# Designing a Minibinder Against a DinB Family Protein

The target is a DinB family protein from Actinomycetes, and the sequence shown may be one domain of it.

Target sequence: MTEQFRVDPPTVADERAMLQGYLDFHRGTLLWKLSGLTDEQLVQRAVDPSSMSLIGLVRHMSEVEKYWFHRALAGHDSPPKYWSAEFPDGDFDHVDPAIVAEDLEDFRQIVKTSDALAANYALADTFLRPGQEPPHSLRYLYMHMIQEYARHNGHADLLRQRLDGATGE
Starting binder: SFGDEVDDGLSTAEVKERFRRHYKLYKEALERKAAGEPGPNEEIIREFAAYVAKNPRADELFFNPKFYSR

Modelled complex:
């Protein structure tokens, strides 16, 4: 029985629902690409010479979710979970079969928090990223997250195929 | 030792320029460490971490996702 992590985006809806639906579809696609694999498979760097693994992509998207929704949009003190100055690629470099379940649960909670925070804003609302960036809208944020997930879901497709031959979006 | 530097009072342009210089040293240290090459690699990495930790605008520049997706 296929896990029901993935809901198709609406084909006709207002802009907010279309953006949320596509984001949720890609969030679900990432998790679906991990389904049915062992923890040992999930940490494998299956496309040499890349350091990417399926769980590494989940850890990476947790960081991207925290940066954009928690820190940039909402202004929360949400420091990186896996990144550090000593280990700038800690999301990919420090994967471990023993913590896969924790990494997955953390991603689900981070996403839940992202949605709760975003609910306080309209698509046209803008926020200023600290430091140097021009103002961004929540609409831009949704488009960027969709782009980011879609690109990494393409990476996940290749990783999955190398691990067990499975194909499909 | 640049790990003790504080960006208070600097303009945004000055912070970006200072960050660029420190980030270059940091990236070179990471590359040398990865290659097993000698140098003050761990010291520079720790100094950069200290600088980022005490300077919020440098922290934002460092943890921008486009630096970690590339």
């Amino acid at each position: 029985m296929t896990e029901q992590f993935r809901v198709d985006p609406p084909t006709v809806a207002d802009e907010r629902a279309m953006l949320q639906g596509y984001l949720d579809f890609h969030r679900g696609t990432l998790l679906w690409k991990l389904s049915g694999l062992t923890d040992e498979q999930l940490v494998q760097r299956a496309v040499d010479p890349s350091s990417m693994s399926l769980i590494g992509l989940v850890r990476h998207m947790s960081e991207v979710e925290k940066y954009w929704f928690h820190r940039a949009l909402a202004g929360h003190d949400s420091p990186p979970k896996y990144w550090s100055a000593e280990f700038p690629d800690g999301d990919f470099d420090h994967v471990d079969p023993a913590i896969v379940a924790e990494d997955l649960e953390d991603f689900r909670q981070i996403v839940k928090t992202s949605d709760a925070l975003a609910a306080n804003y309209a698509l046209a609302d803008t926020f200023l990223r600290p430091g140097q960036e021009p103002p961004h809208s929540l609409r831009y944020l949704y488009m960027h997250m969709i782009q980011e997930y879609a690109r990494h879901n393409g990476h996940a497709d290749l990783l999955r195929q190398r691990l067990d031959g499975a194909t499909g979006e | 030792s640049f790990g003790d530097e504080v960006d208070d009072g600097l303009s945004t342009a000055e912070v970006k320029e200072r960050f660029r210089r420190h980030y270059k040293l940091y990236k070179e240290a990471l590359e040398r460490k990865a290659a097993g090459e000698p140098g003050p690699n761990e010291e520079i990495i720790r100094e950069f971490a200290a600088y980022v930790a005490k300077n919020p605008r440098a922290d934002e520049l460092f943890f921008n996702p486009k630096f970690y997706s590339r």

Every structure and outcome below is a model's prediction rather than a measurement, so real experiments could show different binding.

## 1. E60D + N64Q + K66R + F67I

All four swaps sit on the binder's helix 3. Glu60 hydrogen-bonds to the target's Tyr67 and packs against Tyr67 and Pro130, while Asn64 hydrogen-bonds to the target's Arg129. Lys66 and Phe67 have no steady target contact.

This mutant outperforms the starting design in silico and becomes the running best. Asp60 keeps the Tyr67 hydrogen bond and adds a salt bridge with Arg129. Arg66 packs on Trp83 and Pro88 and pairs with Asp89. Ile67 packs on Tyr67 and Trp68, but Gln64 has only slight contact with Arg129. The new pairings of opposite charge probably help, though the four swaps can't be separated.

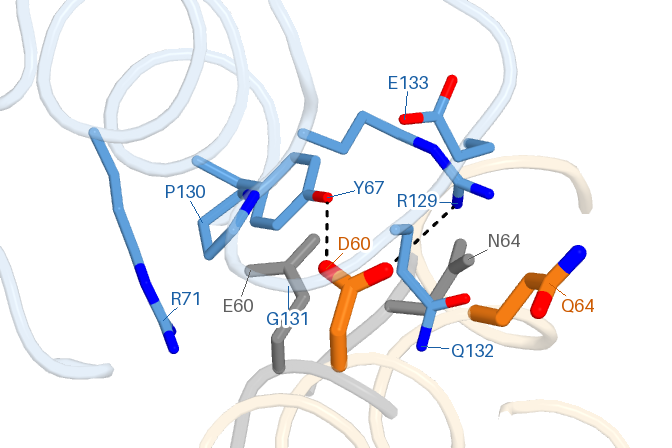
E60D and N64Q, with the old side chains gray, the new ones orange and the target blue, including Tyr67, Arg71, Arg129 and Pro130. Throughout, dashed lines are the polar contacts of just the one model drawn; the text goes by what most predictions agree on, which may be fewer bonds.

## 2. I45V + R57I + R66M + R70Y

Ile45, on helix 2, packs on the target's Glu86. On helix 3, Arg57 packs on Gly131 and its backbone hydrogen-bonds to Gln132, while Arg66 holds Trp83, Pro88 and Asp89. Arg70, in the loop after helix 3, forms a salt bridge with Asp89, packs on Phe92 and hydrogen-bonds to Arg151 through its backbone.

In silico the mutant performs about level with the running best, which stays in place. Met66 still packs on Trp83 and Pro88 without the charge pairing, and Tyr70 keeps only light contact with Arg151 and His155. New contacts, such as Ile67 on Trp83, may offset these losses.

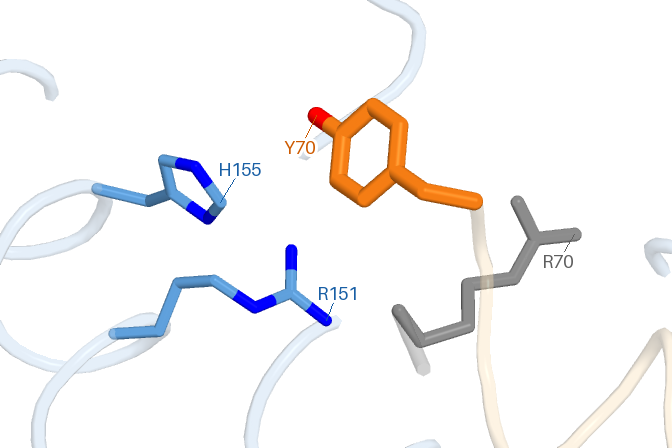
R70Y beside the target's Arg151 and His155, with the old binder laid onto the new pose.

## 3. K24A

Lys24 is on helix 1 and has no steady contact with the target. This swap trims its long, charged side chain to a methyl group.

The mutant and the running best are nearly even in silico, so the swap is not carried forward. Ala24 makes no steady contact either. That fits a position away from the interface, where side-chain size and charge matter little to the prediction.

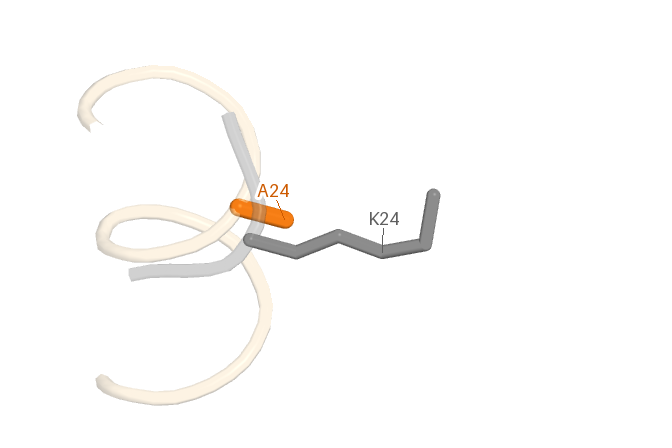
K24A, where no target residue is close enough to be drawn.

## 4. E42A + A49L + I67T + R70D

Glu42 and Ala49 are on helix 2; the first has no steady target contact and the second only grazes the target's Ala85. Ile67 packs on Tyr67 and Trp68, with backbone hydrogen bonds to Trp68 and His144. Arg70 pairs with Asp89, packs on Phe92 and bonds to Arg151 through its backbone.

The mutant underperforms the running best by a wide margin in silico and is dropped. The model gives no pose reliable enough to read new contacts from. One likely contributor is R70D, which sets a negative charge near the target's negative Asp89, but the other swaps may share the blame.

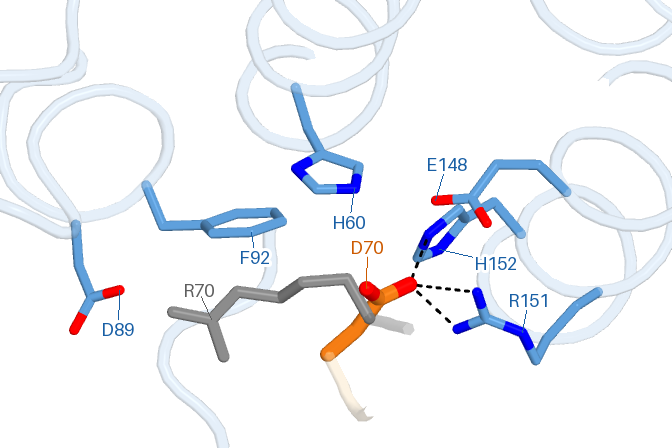
R70D near the target's His60, Asp89, Phe92, Glu148, Arg151 and His152.

## 5. K33N + R66L + Y68W + R70L

Lys33, on helix 1, makes slight contact with the target's Glu86. Arg66 packs on Trp83 and Pro88 and pairs with Asp89, which Arg70 also contacts. Tyr68, near the end of helix 3, packs on Trp68 and hydrogen-bonds to His136.

This mutant underperforms the running best in silico, and the running best stands. Again the predicted pose is too uncertain to interpret. Lost charge at 66 and 70 is not a sufficient explanation, because R66M + R70Y also removed both charges in a mutant that held level. The cause stays open.

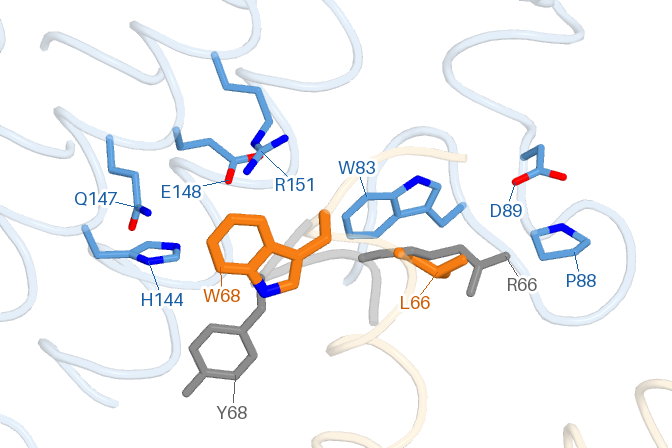
R66L and Y68W, with the target's Trp83, Pro88, Asp89, His144 and Glu148 among the residues drawn.

## 6. Y68D

Here Tyr68 is swapped alone. It packs on the target's Trp68 and hydrogen-bonds to His136, and aspartate is both smaller and negatively charged.

The mutant roughly matches the running best in silico, which remains unchanged. Asp68 has only glancing contact with His144 and Glu148. Elsewhere, Asp60 loses its salt bridge with Arg129, while Phe63 gains packing on Ser84 and Ile67 on Trp83. The tyrosine's own contacts seem dispensable in this context.

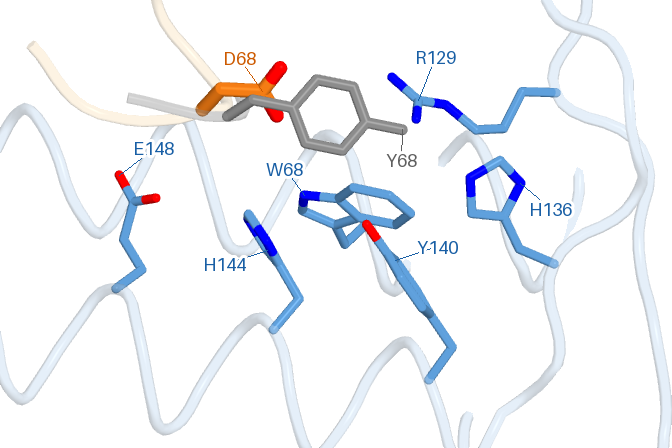
Y68D near the target's Trp68, Arg129, His136, Tyr140, His144 and Glu148.

## 7. Y26D + L30I + F63V + I67P

Tyr26 and Leu30 are on helix 1: the tyrosine packs on the target's Ala85 and hydrogen-bonds to its backbone, and the leucine packs on Pro88. On helix 3, Phe63 packs on Pro80 and Trp83, and Ile67 covers Tyr67 and Trp68.

In silico this mutant falls far short of the running best, which is kept. No trustworthy pose emerges, so the new contacts are unknown. I67P may be part of the problem, since proline generally fits poorly within a helix, but the four swaps came together.

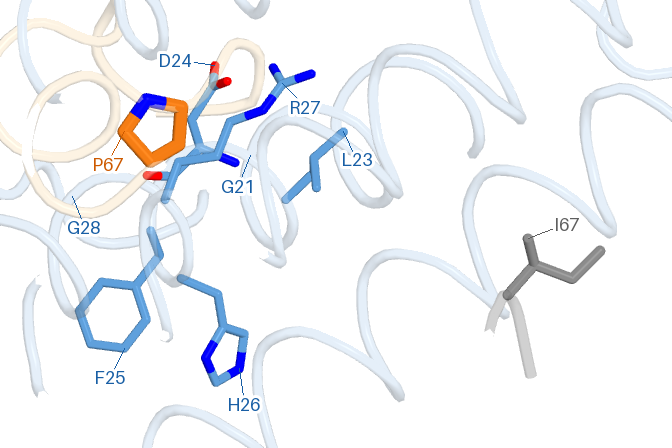
I67P, with the mutant laid onto the earlier design's pose and the target's Gly21, Leu23, Asp24, Phe25, His26, Arg27 and Gly28 drawn.

## 8. K24A + V52L + K54R + F63D

Lys24, Val52 and Lys54 have no steady target contact; the last two are on helix 2. Phe63 packs on the target's Pro80 and Trp83, so F63D trades an aromatic ring for a small negative charge.

The mutant outperforms the running best by a wide margin in silico and takes its place. Asp63 forms a salt bridge with the target's Arg71, and Leu52 lightly touches Ala85. Opposite charges at 63 and Arg71 offer a plausible reason. K24A was about neutral alone, but V52L and K54R remain untested by themselves.

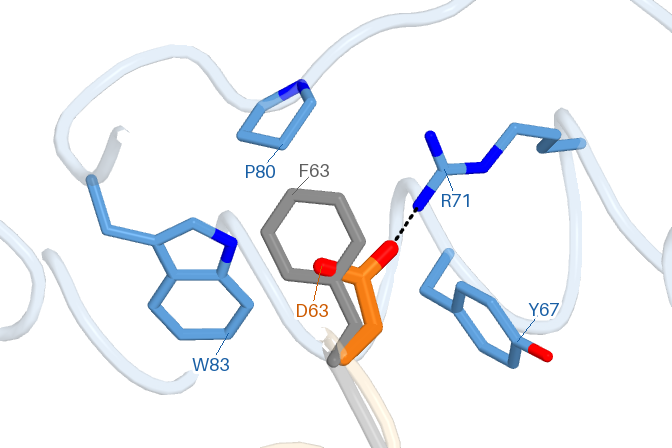
F63D near the target's Tyr67, Arg71, Pro80 and Trp83.

## 9. P65E

Pro65 lies on helix 3, among the residues that meet the target, yet has no steady target contact itself in the running best. The swap brings in a longer, negatively charged side chain.

In silico, P65E far outperforms the running best and replaces it. Glu65 makes no steady contact either, so direct contacts don't explain the gain. Nearby, Asp63 now packs on the target's Tyr67, Gln64 hydrogen-bonds to it, and Arg66 regains its salt bridge with Asp89. Glutamate generally suits a helix better than proline, which may help the binder hold its shape.

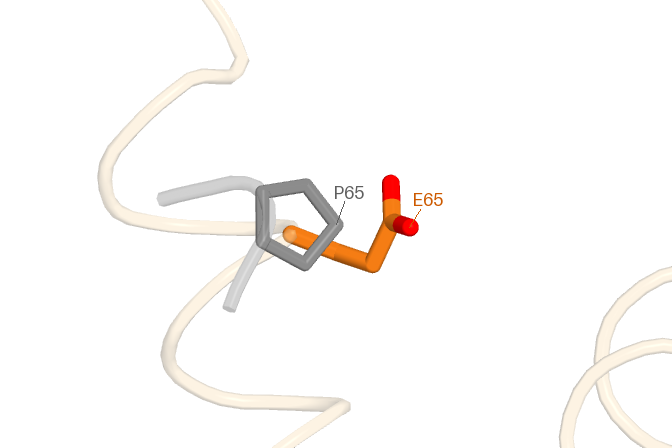
P65E, where no target residue is close enough to be drawn.

## 10. Y26D + A49F + R66L + R70E

Tyr26 packs on the target's Ala85 and bonds to its backbone, and Ala49 barely reaches the same residue. Arg66 contacts Trp83, Pro88 and Asp89. Arg70 hydrogen-bonds to Ser51, packs on Met52 and Phe92, pairs with Asp89 and bonds to Arg151 through its backbone.

The mutant underperforms the running best severely in silico, so none of its swaps is kept. The binder is predicted in a different pose: Asp26 hydrogen-bonds to Thr38, Phe49 packs on Phe5, Arg6, Gly28 and Trp32, and residues 66 and 70 have no steady contact. Glu70 cannot pair with Asp89 as arginine does, which may weaken the original pose.

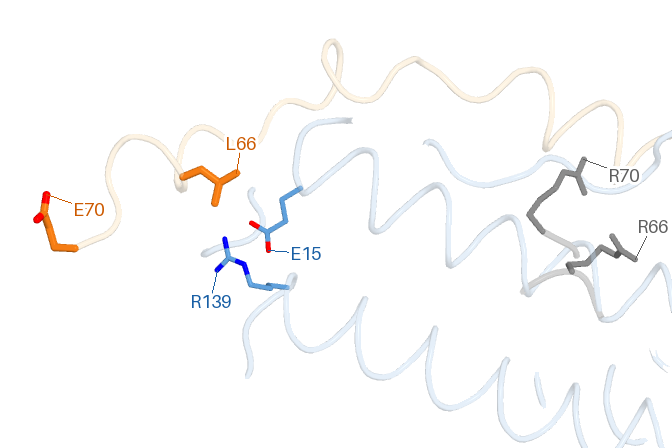
R70E and R66L, with the old binder laid onto the new pose and the target's Glu15 and Arg139 drawn.

## 11. I45V

Ile45, on helix 2, now makes only light contact with the target's Ala85 and Glu86. Valine is also branched and hydrophobic, but slightly smaller.

The two designs come out about equal in silico, and the running best keeps its isoleucine. Val45 touches the same two residues just as lightly. So small a change in a greasy side chain at the interface's edge probably has little to disturb.

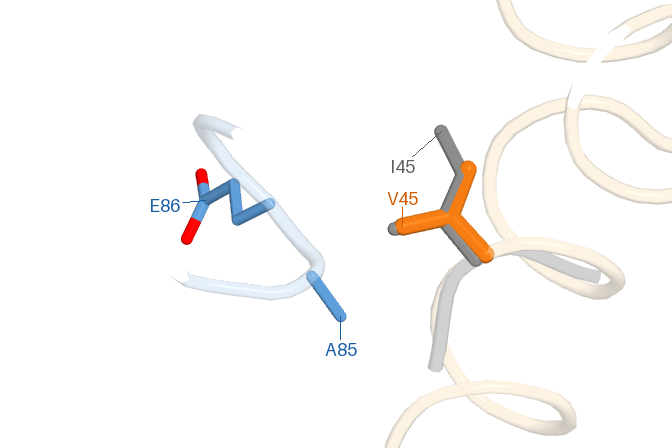
I45V near the target's Ala85 and Glu86.

## 12. R57L + D60N + F62L + I67V

All four positions are on helix 3. Arg57 packs on the target's Gly131, with a backbone hydrogen bond to Gln132. Asp60 bonds to Tyr67 and pairs with Arg129. Phe62 packs on Ser84, Ala85 and Pro88, while Ile67 packs on Val64, Tyr67 and Trp83.

The mutant underperforms the running best by a large margin in silico and is set aside. Leu57 and Asn60 retain packing on Pro130, Leu62 touches only Ala85, and Val67 loses Val64. Neutral asparagine can't replace aspartate's salt bridge, a possible contributor among several.

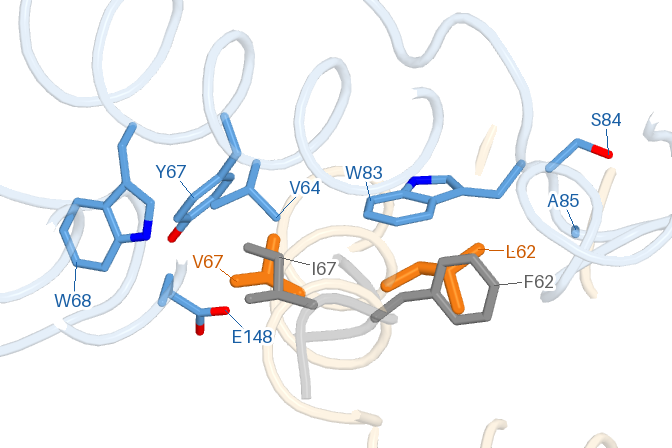
I67V and F62L, with the target's Val64, Tyr67, Trp68, Trp83, Ser84, Ala85 and Glu148 drawn.

## 13. F62I

This mutant changes Phe62 alone, replacing the flat aromatic ring that packs on the target's Ser84, Ala85 and Pro88 with a smaller, branched side chain.

It falls far behind the running best in silico, and Phe62 is retained. Ile62 has no steady target contact, and Arg66 also loses its contacts with Pro88. Isoleucine is hydrophobic too, so the missing size and aromatic ring are the likelier reason.

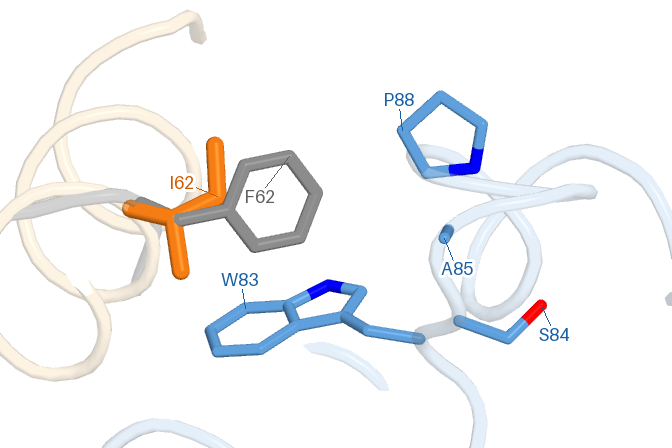
F62I near the target's Trp83, Ser84, Ala85 and Pro88.

## 14. V6E + E31R + D63Y + Q64A

Val6, in a loop, and Glu31, on helix 1, have no steady target contact. Asp63 forms a salt bridge with the target's Arg71, hydrogen-bonds to Trp83 and packs on Tyr67. Gln64 hydrogen-bonds to Tyr67 and packs on Tyr67 and Arg129.

In silico the mutant underperforms the running best, which carries on unchanged. Tyr63 gains broad contacts, including the target's Glu63, Pro80 and Trp83, while Ala64 keeps only packing on Tyr67. Neutral tyrosine can't form aspartate's salt bridge with Arg71, which may outweigh the added packing.

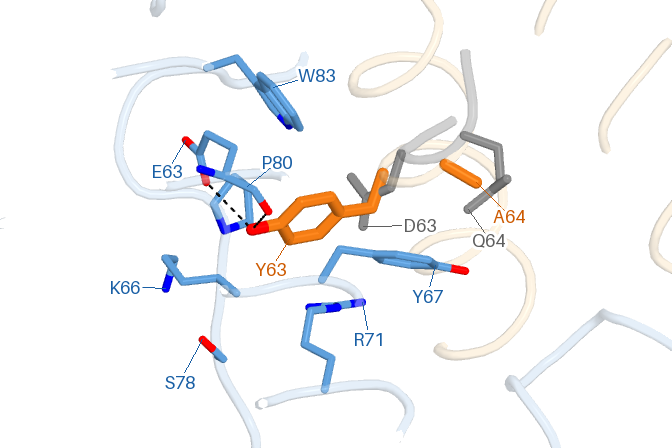
D63Y and Q64A, with the target's Glu63, Lys66, Tyr67, Arg71, Ser78, Pro80 and Trp83 drawn.

## 15. L30I + Q64K + R66K + I67V

Leu30 packs on the target's Pro88. Gln64 contacts Tyr67 and Arg129, Arg66 holds Trp83, Pro88 and Asp89, and Ile67 packs on Val64, Tyr67 and Trp83 with a backbone hydrogen bond to His60.

The mutant underperforms in silico, leaving the running best in place. Ile30 and Lys66 preserve their predecessors' contacts, and Val67 loses only the backbone bond. Lys64, however, gives up the Tyr67 hydrogen bond and sits near Arg129. Repulsion between those positive charges is a reasonable suspect, not a proven one.

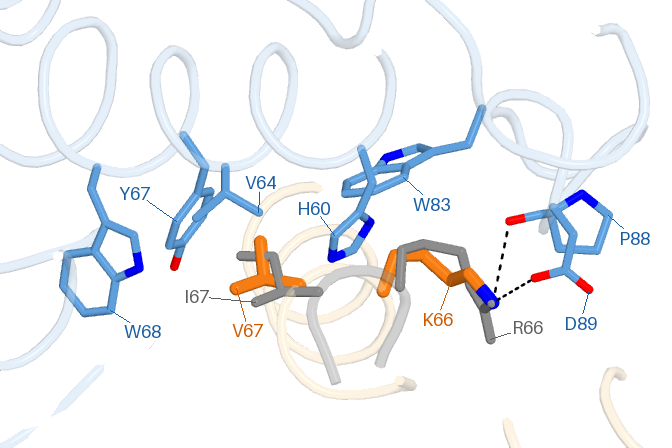
I67V and R66K, with the target's His60, Val64, Tyr67, Trp68, Trp83, Pro88 and Asp89 drawn.

## 16. F62L

Phe62 is again swapped alone, this time for leucine, which is hydrophobic and flexible but has no ring. The phenylalanine packs on the target's Ser84, Ala85 and Pro88.

The mutant underperforms the running best by a wide margin in silico, so phenylalanine stays. Leu62 makes no steady target contact. As with isoleucine, greasiness alone seems insufficient; the aromatic ring's size and shape probably matter.

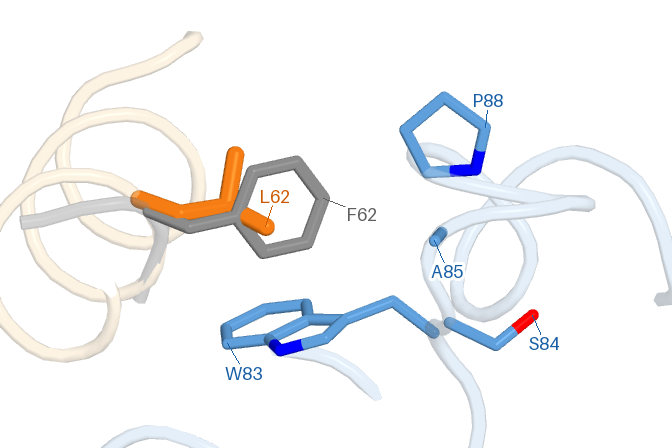
F62L near the target's Trp83, Ser84, Ala85 and Pro88.

## 17. Y26A + I45L + R57M + R70E

Tyr26 packs on the target's Ala85 and bonds to its backbone; Ile45 lightly touches Ala85 and Glu86. Arg57 packs on Gly131, with a backbone bond to Gln132, and Arg70 contacts Ser51, Met52, Asp89, Phe92 and Arg151.

In silico this mutant is far weaker than the running best and is rejected. The predicted pose shifts: Leu45 packs on Phe5, Leu31, Leu34, Ser35 and Leu104, and Met57 on Ala17, while Ala26 and Glu70 have no steady contact. Losing the tyrosine's ring and hydrogen bond may contribute, but the swaps can't be told apart.

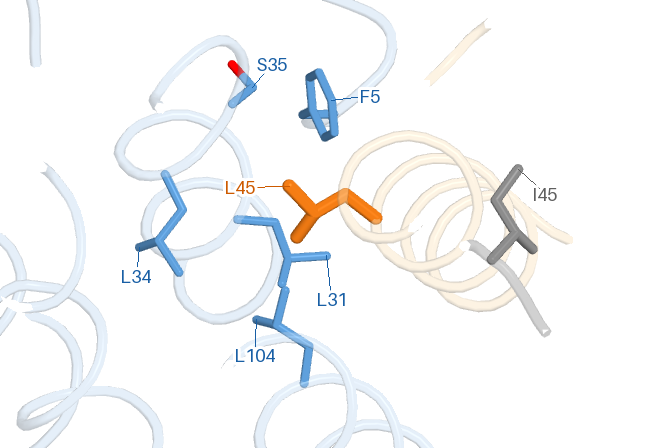
I45L, with the old binder laid onto the new pose and the target's Phe5, Leu31, Leu34, Ser35 and Leu104 drawn.

## The overall best

The best design is the P65E mutant, which also carries the swaps from mutants 1 and 8. It far outperforms the starting design in silico, with a confidently predicted interface.

Final binder: SFGDEVDDGLSTAEVKERFRRHYALYKEALERKAAGEPGPNEEIIREFAAYLARNPRADDLFDQERIYSR

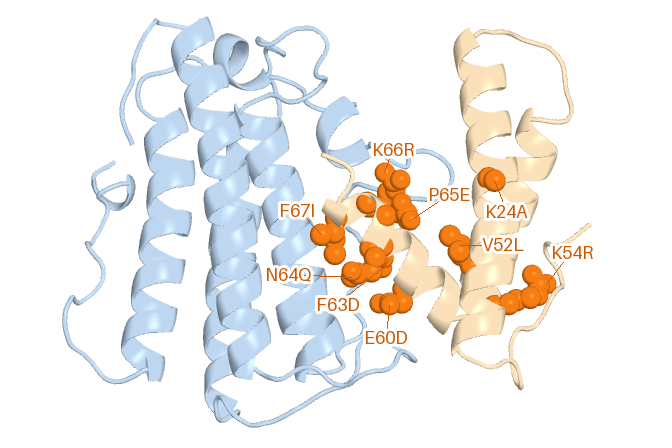
The whole final complex, with the target pale blue, the binder pale orange and the side chains that differ from the start shown as orange spheres.

## What this target wants from a binder

The predictions favor a binder whose helix 3 carries most of the interface. The clearest requirement is phenylalanine at 62, against Ser84, Ala85 and Pro88: leucine and isoleucine each fare far worse alone.

Around it, the predictions favor acids at 60 and 63, facing the target's Arg129 and Arg71, and a neutral, polar glutamine at 64. Arginine at 66 and a hydrophobic isoleucine at 67 complete the best surface. These preferences are less certain, because the swaps there always came in groups. Glutamate at 65 has firmer support, having been tested alone, though its benefit isn't explained by target contact.

Arg70 reaches Asp89 from the following loop. Acids there appear only in mutants that fare far worse, so they are best avoided, although other swaps were always present. On helix 1, Tyr26 is worth keeping for similar, equally tentative reasons. Proline within helix 3 also looks unwise: replacing it at 65 helps greatly, while adding it at 67 accompanies a large loss.

Not every position is demanding. K24A, I45V and Y68D each change little alone, so the predictions leave more freedom there.